Designing a minibinder for a Leptospira interrogans nucleic acid-binding domain protein

The chemical problem at this site was to cover exposed aromatic rings while accommodating the polar and charged groups scattered among them. Burying a ring can favor association, but stripping water from a polar group is costly unless a new partner replaces it. The target was a nucleic acid-binding domain protein from Leptospira interrogans, and the binder was a helical protein of 81 residues. All structures and binding effects described here were computed, not observed.

Target sequence: MEDSKPLSVSEVTRIIKNLISGSKDLKNIWVRGEISNYSKASSGHIYFSLKDAGSLIRCTFFNYSNKNYSGKPLSDGKEIQVYGTITLYEAGGSYNLNVTRVEELGQGDILLQIEKLKQKLAVEGIFDPEKKEEFHLFQKR

Starting binder sequence: NEEEEEEEEEKEIRFVVHVPANQLREALEEGDEDRAREKLEHMRIAMLSYKSLSGRRFFLEVLKKKDPEAYEAFIRFLREQ

A model of the two together, with the target as the first chain:
């Protein structure tokens, strides 16, 4: 009884902030989803939600990051992948994905490029030049 | 009207400041000077996107209230530019 006193709202918020900032699973991550509620402020900061069938997360793509984006225009309904870090807005009691890079799904899709690279590396290992004798194994039925 | 536009700008500034300020704090605590300088540059770019003197002053006021040490680091960074 005497060893449990109420925490302040600020103390609880700090605990949540520390849990979020201490998690490697929430820093420098790629997240895929569909854009909704896109807006760009006059300051140049971009705001949108990223959603899938089960969940939605609010994203910020601030001007110092989005000035480097050279892909197709972002708009509602587009599927994209974003790179960023989960942050807590303490004063508002909300969390956001702070986006620093955006890649489109489809053409120029970074996940597709990575997947193609992985496939290329695997094929190159199979066709090692010193494995000419094993070439007959691939031709056996 | 101007009063409504200033209130919306101030709301955005309060939100915008917190991300690079928290990230700067983390970089400083980790001794990562390169990331700290990157976050100071992010702050500079974000602040300068507000063209009015009042917007830029409010940005600095929010930062100072949030993290006085980050504020002092940012002021020093700006003077070196």
């Amino acid at each position: 009884m005497e060893d449990s006193k109420p925490l302040s709202v600020s103390e609880v918020t700090r605990i949540i902030k520390n849990l979020i900032s201490g998690s490697k699973d929430l820093k420098n991550i790629w997240v895929r989803g569909e854009i909704s509620n896109y807006s760009k402020a006059s300051s140049g900061h971009i705001y949108f939600s990223l959603k899938d069938a089960g969940s939605l997360i609010r994203c910020t793509f601030f001007n110092y990051s989005n000035k480097n984006y050279s892909g197709k225009p972002l708009s509602d309904g587009k599927e994209i992948q974003v790179y960023g870090t989960i942050t807590l807005y303490e004063a508002g009691g909300s969390y956001n994905l702070n986006v620093t890079r955006v890649e489109e799904l489809g053409q120029g899709d970074i996940l597709l490029q990575i997947e193609k690279l992985k496939q290329k590396l695997a094929v190159e290992g199979i066709f090692d030049p010193e494995k000419k004798e094993e070439f007959h194994l691939f031709q056996k039925r | 009207n101007e009063e409504e536009e200033e209130e919306e700008e101030e709301k955005e500034i309060r939100f915008v400041v917190h991300v690079p300020a928290n990230q700067l704090r983390e970089a400083l605590e980790e001794g990562d000077e390169d990331r700290a300088r990157e976050k100071l540059e992010h702050m500079r770019i974000a602040m300068l996107s507000y063209k009015s003197l009042s917007g830029r002053r409010f940005f600095l006021e929010v930062l100072k209230k949030k993290d006085p040490e980050a504020y002092e680091a940012f002021i020093r960074f700006l003077r070196e530019q």

The binder's first helix lay against target strands bearing Tyr47, Phe62 and Tyr89, while its second helix met target Tyr64 and the loop containing Ser43. Each trial swapped one or two binder residues in the reference, the best design so far.

Trial 1. Next to the reference, the p.Phe15Met variant was predicted to bind far worse. Binder Phe15, in the first helix, had rested against target Tyr47, Thr60, Phe62, Tyr89 and Asn96. With methionine, no reliable bound arrangement emerged. A flexible chain, although hydrophobic, apparently could not replace a flat ring among these aromatic neighbors, and the swap was dropped.

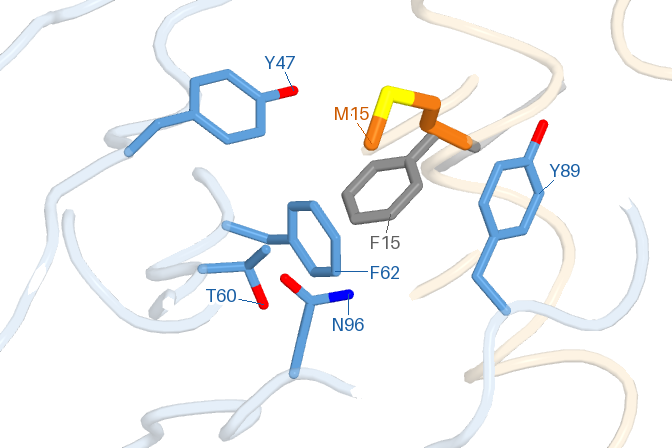
The p.Phe15Met variant laid onto the reference pose near target Tyr47, Phe62 and Tyr89, with the old side chain gray, the new one orange and target residues blue. Dashes in these pictures mark polar contacts in a single prediction; the text follows the consensus of the predictions, so the two can differ.

Trial 2. The p.Phe15Ser variant was also expected to bind far less tightly than the reference. Its position on the target was again uncertain. Small, polar serine probably left bare much of the surface that the ring had covered, so the binder kept Phe15.

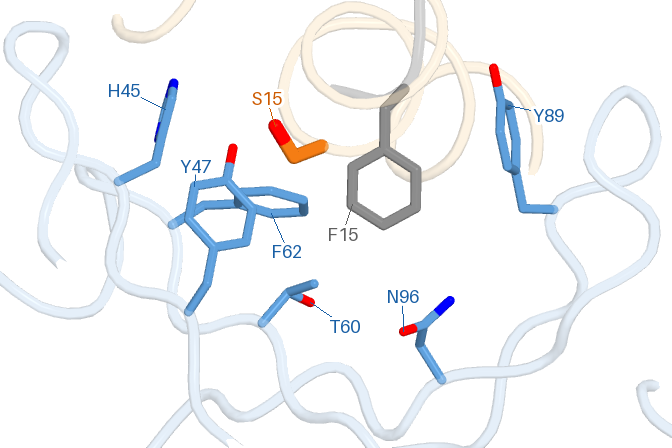
The p.Phe15Ser variant laid onto the reference pose near target Tyr47, Phe62 and Tyr89.

Trial 3. When p.Pro20Leu and p.His42Asn were modeled together, the complex was stabilized. Binder Pro20, in the first helix, had only grazed target Tyr64, whereas leucine lay against both Phe62 and Tyr64. In the second helix, Asn42 preserved the histidine's contact with target Tyr64. Binder Ser49 gained a hydrogen bond to the target Ser43 backbone, although binder Val16 left target His45 and binder Lys66 lost its salt bridge to target Glu90. Better coverage of the rings was a plausible explanation, but neither swap was tested alone. Both entered the reference.

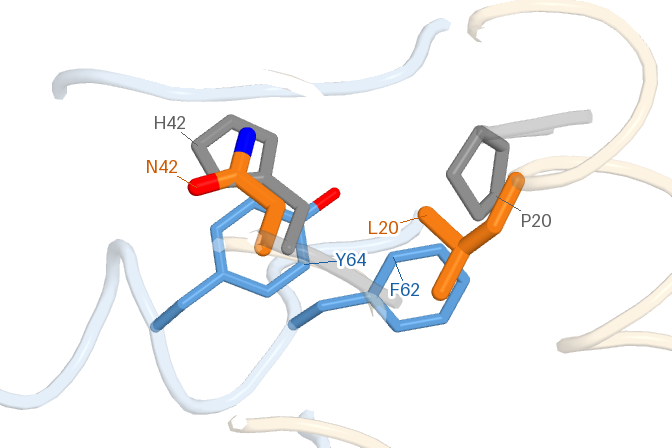
The p.Pro20Leu and p.His42Asn swaps beside target Phe62 and Tyr64.

Trial 4. Grafting p.Val16Pro and p.Ile45Val onto the reference greatly loosened its predicted grip. Binder Val16 had touched target Phe62, and binder Ile45, in the second helix, had touched target Tyr64. The variant could not be placed with confidence. Proline can strain a helix and valine has less reach than isoleucine, but their effects could not be separated. Neither was kept.

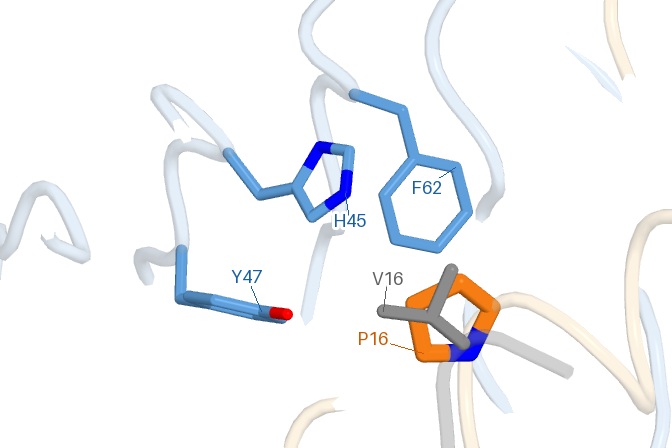
The p.Val16Pro swap near target His45, Tyr47 and Phe62.

Trial 5. Compared with the reference, the variant carrying p.Ala46Ser and p.Tyr50Gln was predicted to bind about equally well. Serine at binder position 46, like alanine, only brushed target His45 and Asn63. Glutamine in the following loop gave up most of the tyrosine's contact with target Ser43, and binder Ser49 stopped packing there too. This packing seemed to contribute little, and the reference stood.

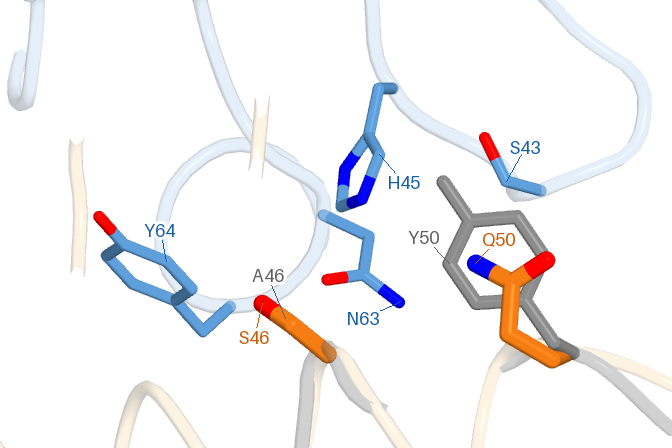
The p.Ala46Ser and p.Tyr50Gln swaps near target Ser43, His45, Asn63 and Tyr64.

Trial 6. With p.Phe15Val and p.Asn42His, the binder was expected to hold the target far less tightly. No dependable pose remained to show what replaced the contacts of binder Phe15, or that of binder Asn42 with target Tyr64. Since the starting design had accommodated His42, loss of the Phe15 ring was the likelier cause. Both swaps were discarded.

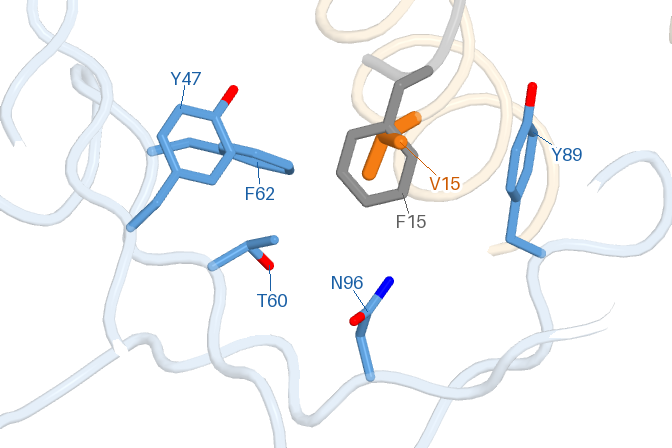
The p.Phe15Val swap among target Tyr47, Thr60, Phe62, Tyr89 and Asn96.

Trial 7. When p.His18Phe and p.Ala46Arg were modeled, the complex was strongly destabilized. Binder His18, in the first helix, had lain against target Tyr89 and Glu90 and hydrogen-bonded to the latter's side chain and backbone. A phenyl ring could not supply those bonds, and arginine may have crowded the space around binder Ala46. With no trustworthy pose to distinguish these explanations, the cause stayed open, and the pair was dropped.

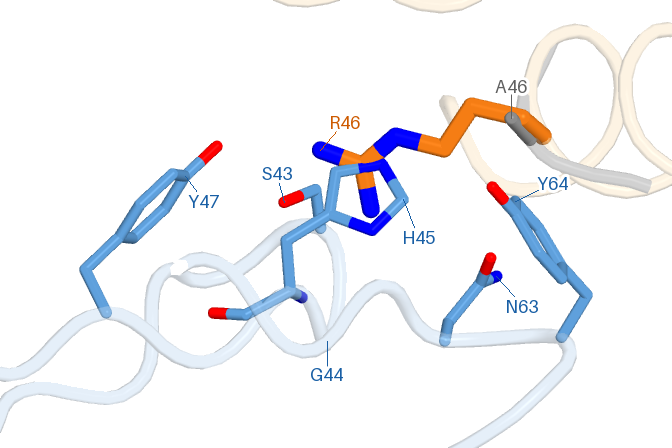
The p.Ala46Arg swap, with the variant laid onto the reference pose, near target His45, Asn63 and Tyr64.

Trial 8. Introducing p.Phe15Tyr and p.Asn42Asp loosened the predicted grip. Binder Tyr15 kept most of the phenylalanine's neighbors and hydrogen-bonded to target Asn96, but lost contact with Tyr47. Binder Asp42 still touched target Tyr64. The surviving pose supported the value of a ring at position 15, although the added hydroxyl, the new charge at 42, or both may have carried a cost. The reference was retained.

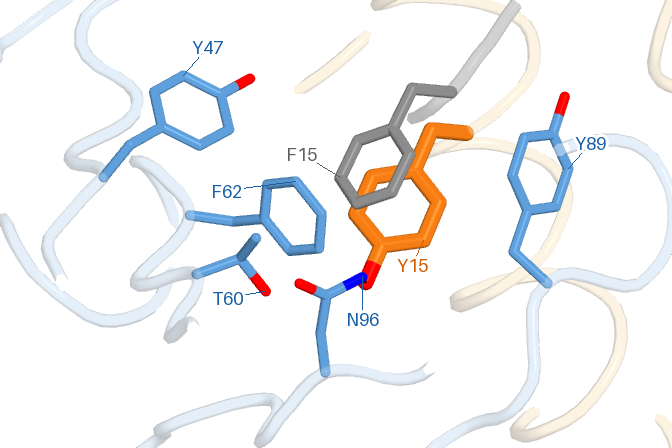
The p.Phe15Tyr swap among target Tyr47, Thr60, Phe62, Tyr89 and Asn96.

Trial 9. Next to the reference, the variant with p.Val16Pro and p.Ile45Tyr was predicted to bind worse. Binder Pro16 touched target His45 as well as Phe62, and binder Tyr45 reached beyond target Tyr64 to Asn63 and Lys67. However, binder Glu12 lost its hydrogen bond and packing with target Tyr47, and binder Ser49 exchanged the target Ser43 backbone for Asn63. The new contacts may have displaced more useful ones, and neither swap was adopted.

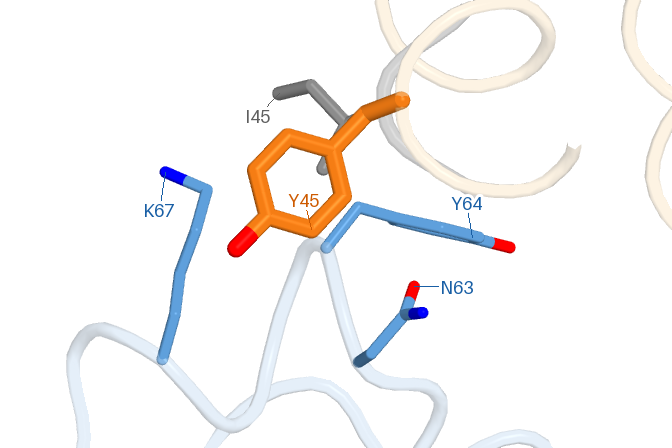
The p.Ile45Tyr swap beside target Asn63, Tyr64 and Lys67.

Trial 10. The variant with p.Glu26Pro and p.Tyr50Phe was expected to bind about as tightly as the reference. Proline removed the salt bridge from binder position 26 to target Lys27. Binder Phe50 kept target Ser43 and added His45, while binder Phe15 slipped off target Phe62. Either these changes were minor or they canceled, so the reference stayed.

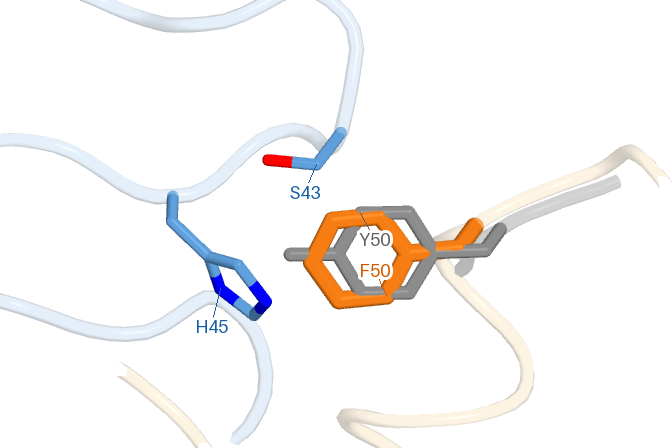
The p.Tyr50Phe swap beside target Ser43 and His45.

Trial 11. Modeling p.Phe15Gln with p.Ile45Asn greatly destabilized the complex. Polar amides replaced the hydrophobic groups that had met target Tyr47, Tyr89 and Tyr64, and no convincing pose was found. The result fitted the earlier losses of the Phe15 ring and therefore said little about Asn45 alone. Both were discarded.

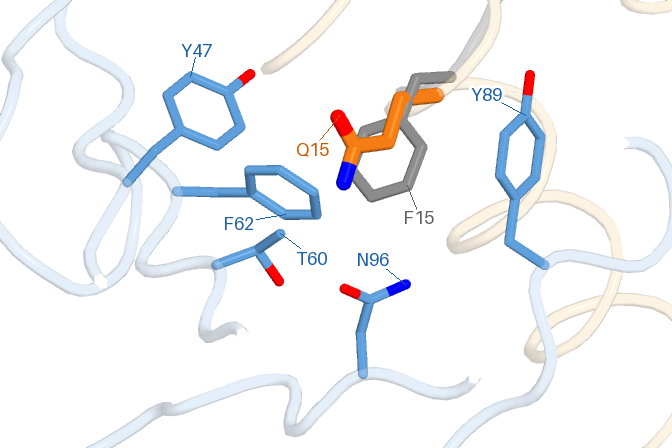
The p.Phe15Gln swap among target Tyr47, Thr60, Phe62, Tyr89 and Asn96.

Trial 12. Grafting p.Glu12Asp and p.Phe77Tyr onto the reference sharply weakened its predicted grip. In the first helix, the shorter Asp12 kept the hydrogen bonds to target Ser43 and Tyr47 but no longer packed against the ring. Binder Ser49 also lost its bond to the target Ser43 backbone. Binder position 77, in the fourth helix, made no lasting target contact with either residue. These modest changes did not explain so large a loss, and the pair was dropped.

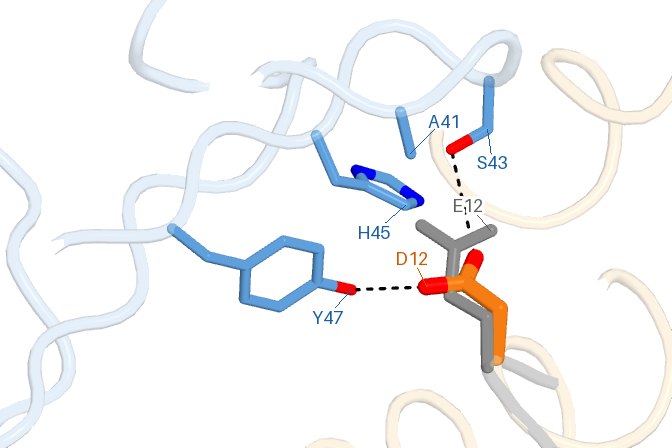
The p.Glu12Asp swap near target Ala41, Ser43, His45 and Tyr47.

Trial 13. Relative to the reference, the variant with p.Asn22Ser and p.Gln23Arg was predicted to bind far worse. In the first helix, Asn22 had only skimmed target Lys17, Leu88 and Glu90, and Gln23 had skimmed target Tyr64 and Asn98. The variant had no reliable pose, which the loss of such light contacts did not explain. Arginine's bulk or charge may have interfered. Neither swap was kept.

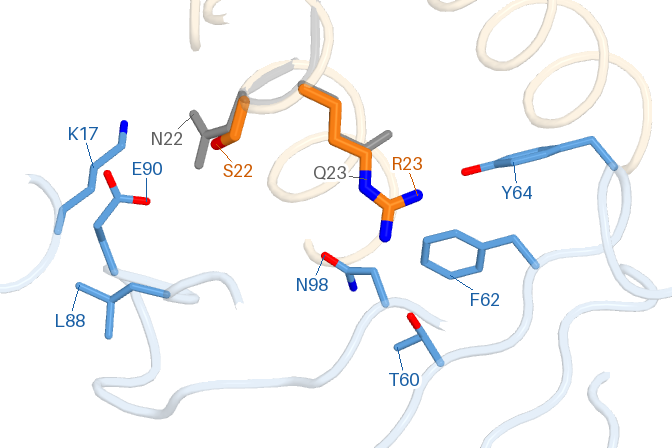
The p.Asn22Ser and p.Gln23Arg variant laid onto the reference pose near target Lys17, Tyr64, Glu90 and Asn98.

Trial 14. With p.Asn22Asp and p.Leu53Pro, the binder was expected to hold the target more tightly. Binder Asp22 turned a glancing contact into a salt bridge with target Lys17, despite the like charge of target Glu90 nearby. Binder Lys66 regained its bridge to that glutamate. Position 53, in the binder's third helix, had no steady target contact before or after. Charge pairing offered a likely explanation, although proline might have helped through the fold. Both swaps entered the reference.

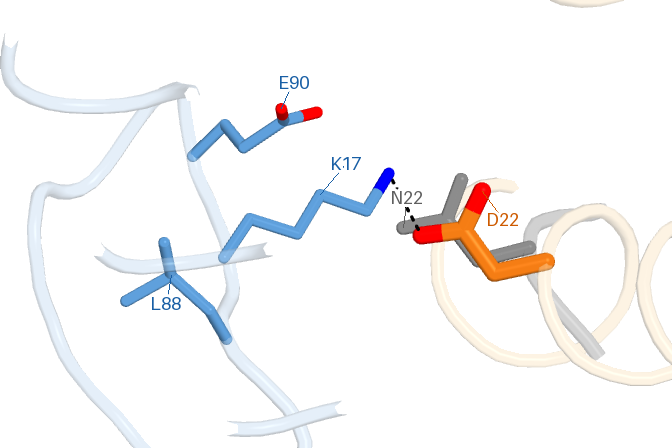
The p.Asn22Asp swap near target Lys17, Leu88 and Glu90.

Trial 15. When p.Ile45Tyr and p.Ala46Asp were modeled, the complex was destabilized. Binder Tyr45 again spread across target Asn63, Tyr64 and Lys67, and binder Asp46 hydrogen-bonded to target His45. Meanwhile, binder Leu20 left target Phe62 and binder Ser49 stopped packing on target Ser43. Larger side chains on the second helix may have shifted the binder from its better fit, and neither was adopted.

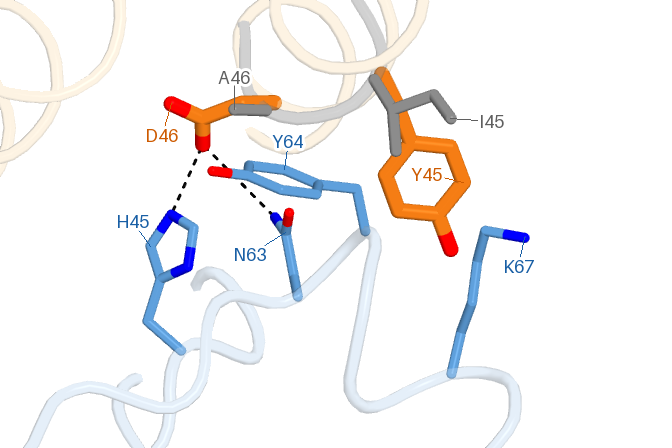
The p.Ile45Tyr and p.Ala46Asp swaps near target His45, Asn63, Tyr64 and Lys67.

Trial 16. Grafting p.Ser49Gly onto the reference greatly improved its predicted grip. Binder Ser49, at the end of the second helix, had packed against target Ser43 and hydrogen-bonded to its backbone, whereas glycine only brushed the area. However, the backbones of binder Ile45 and Ala46 now hydrogen-bonded to target Asn63 and His45, respectively, and binder Tyr50 reached target His45. Removing the side chain probably let the helix settle closer. This lone swap accounted for the gain and was kept.

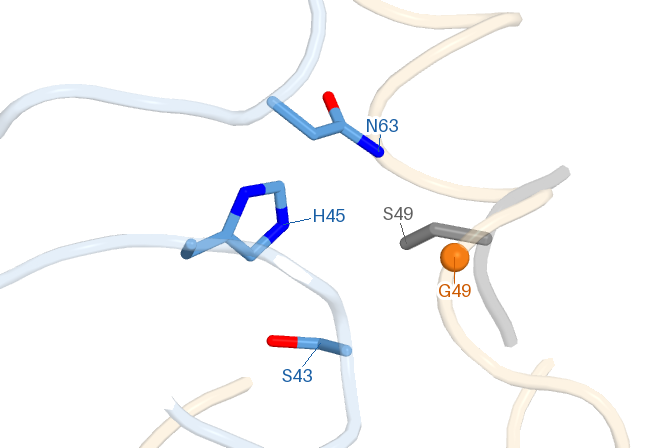
The p.Ser49Gly swap near target Ser43, His45 and Asn63.

The best design overall carried p.Pro20Leu, p.Asn22Asp, p.His42Asn, p.Ser49Gly and p.Leu53Pro. It had a confidently modeled interface and was predicted to bind far better than the starting design.

Final binder sequence: NEEEEEEEEEKEIRFVVHVLADQLREALEEGDEDRAREKLENMRIAMLGYKSPSGRRFFLEVLKKKDPEAYEAFIRFLREQ

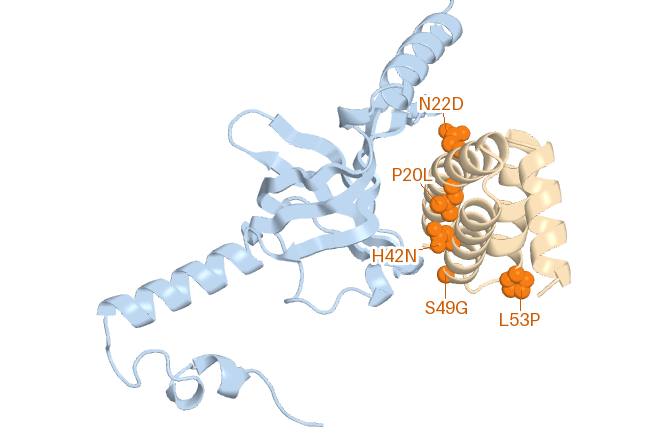
The final complex, with the target pale blue, the binder pale orange and side chains that differ from the start shown as orange spheres.

The predictions favored a binder that covered the target's rings with its first helix and approached closely with its second. The clearest preferences were phenylalanine at binder position 15, against target Tyr47 and Tyr89, and glycine at 49, where backbone hydrogen bonds formed nearby. Hydrophobic binder residues Val16, Val19, Leu20 and Ile45 covered target Phe62 and Tyr64, with Asn42 also touching Tyr64. Around them, the favored design paired binder Glu12 with target Ser43 and Tyr47, binder His18 with target Glu90, and binder Asp22 with target Lys17, although these choices were tested only in paired swaps. Binder positions 26 and 50 appeared more tolerant. The predictions argued most firmly against losing the ring at 15 and, less directly, against proline at 16, arginine at 23, and larger side chains at 45 or 46.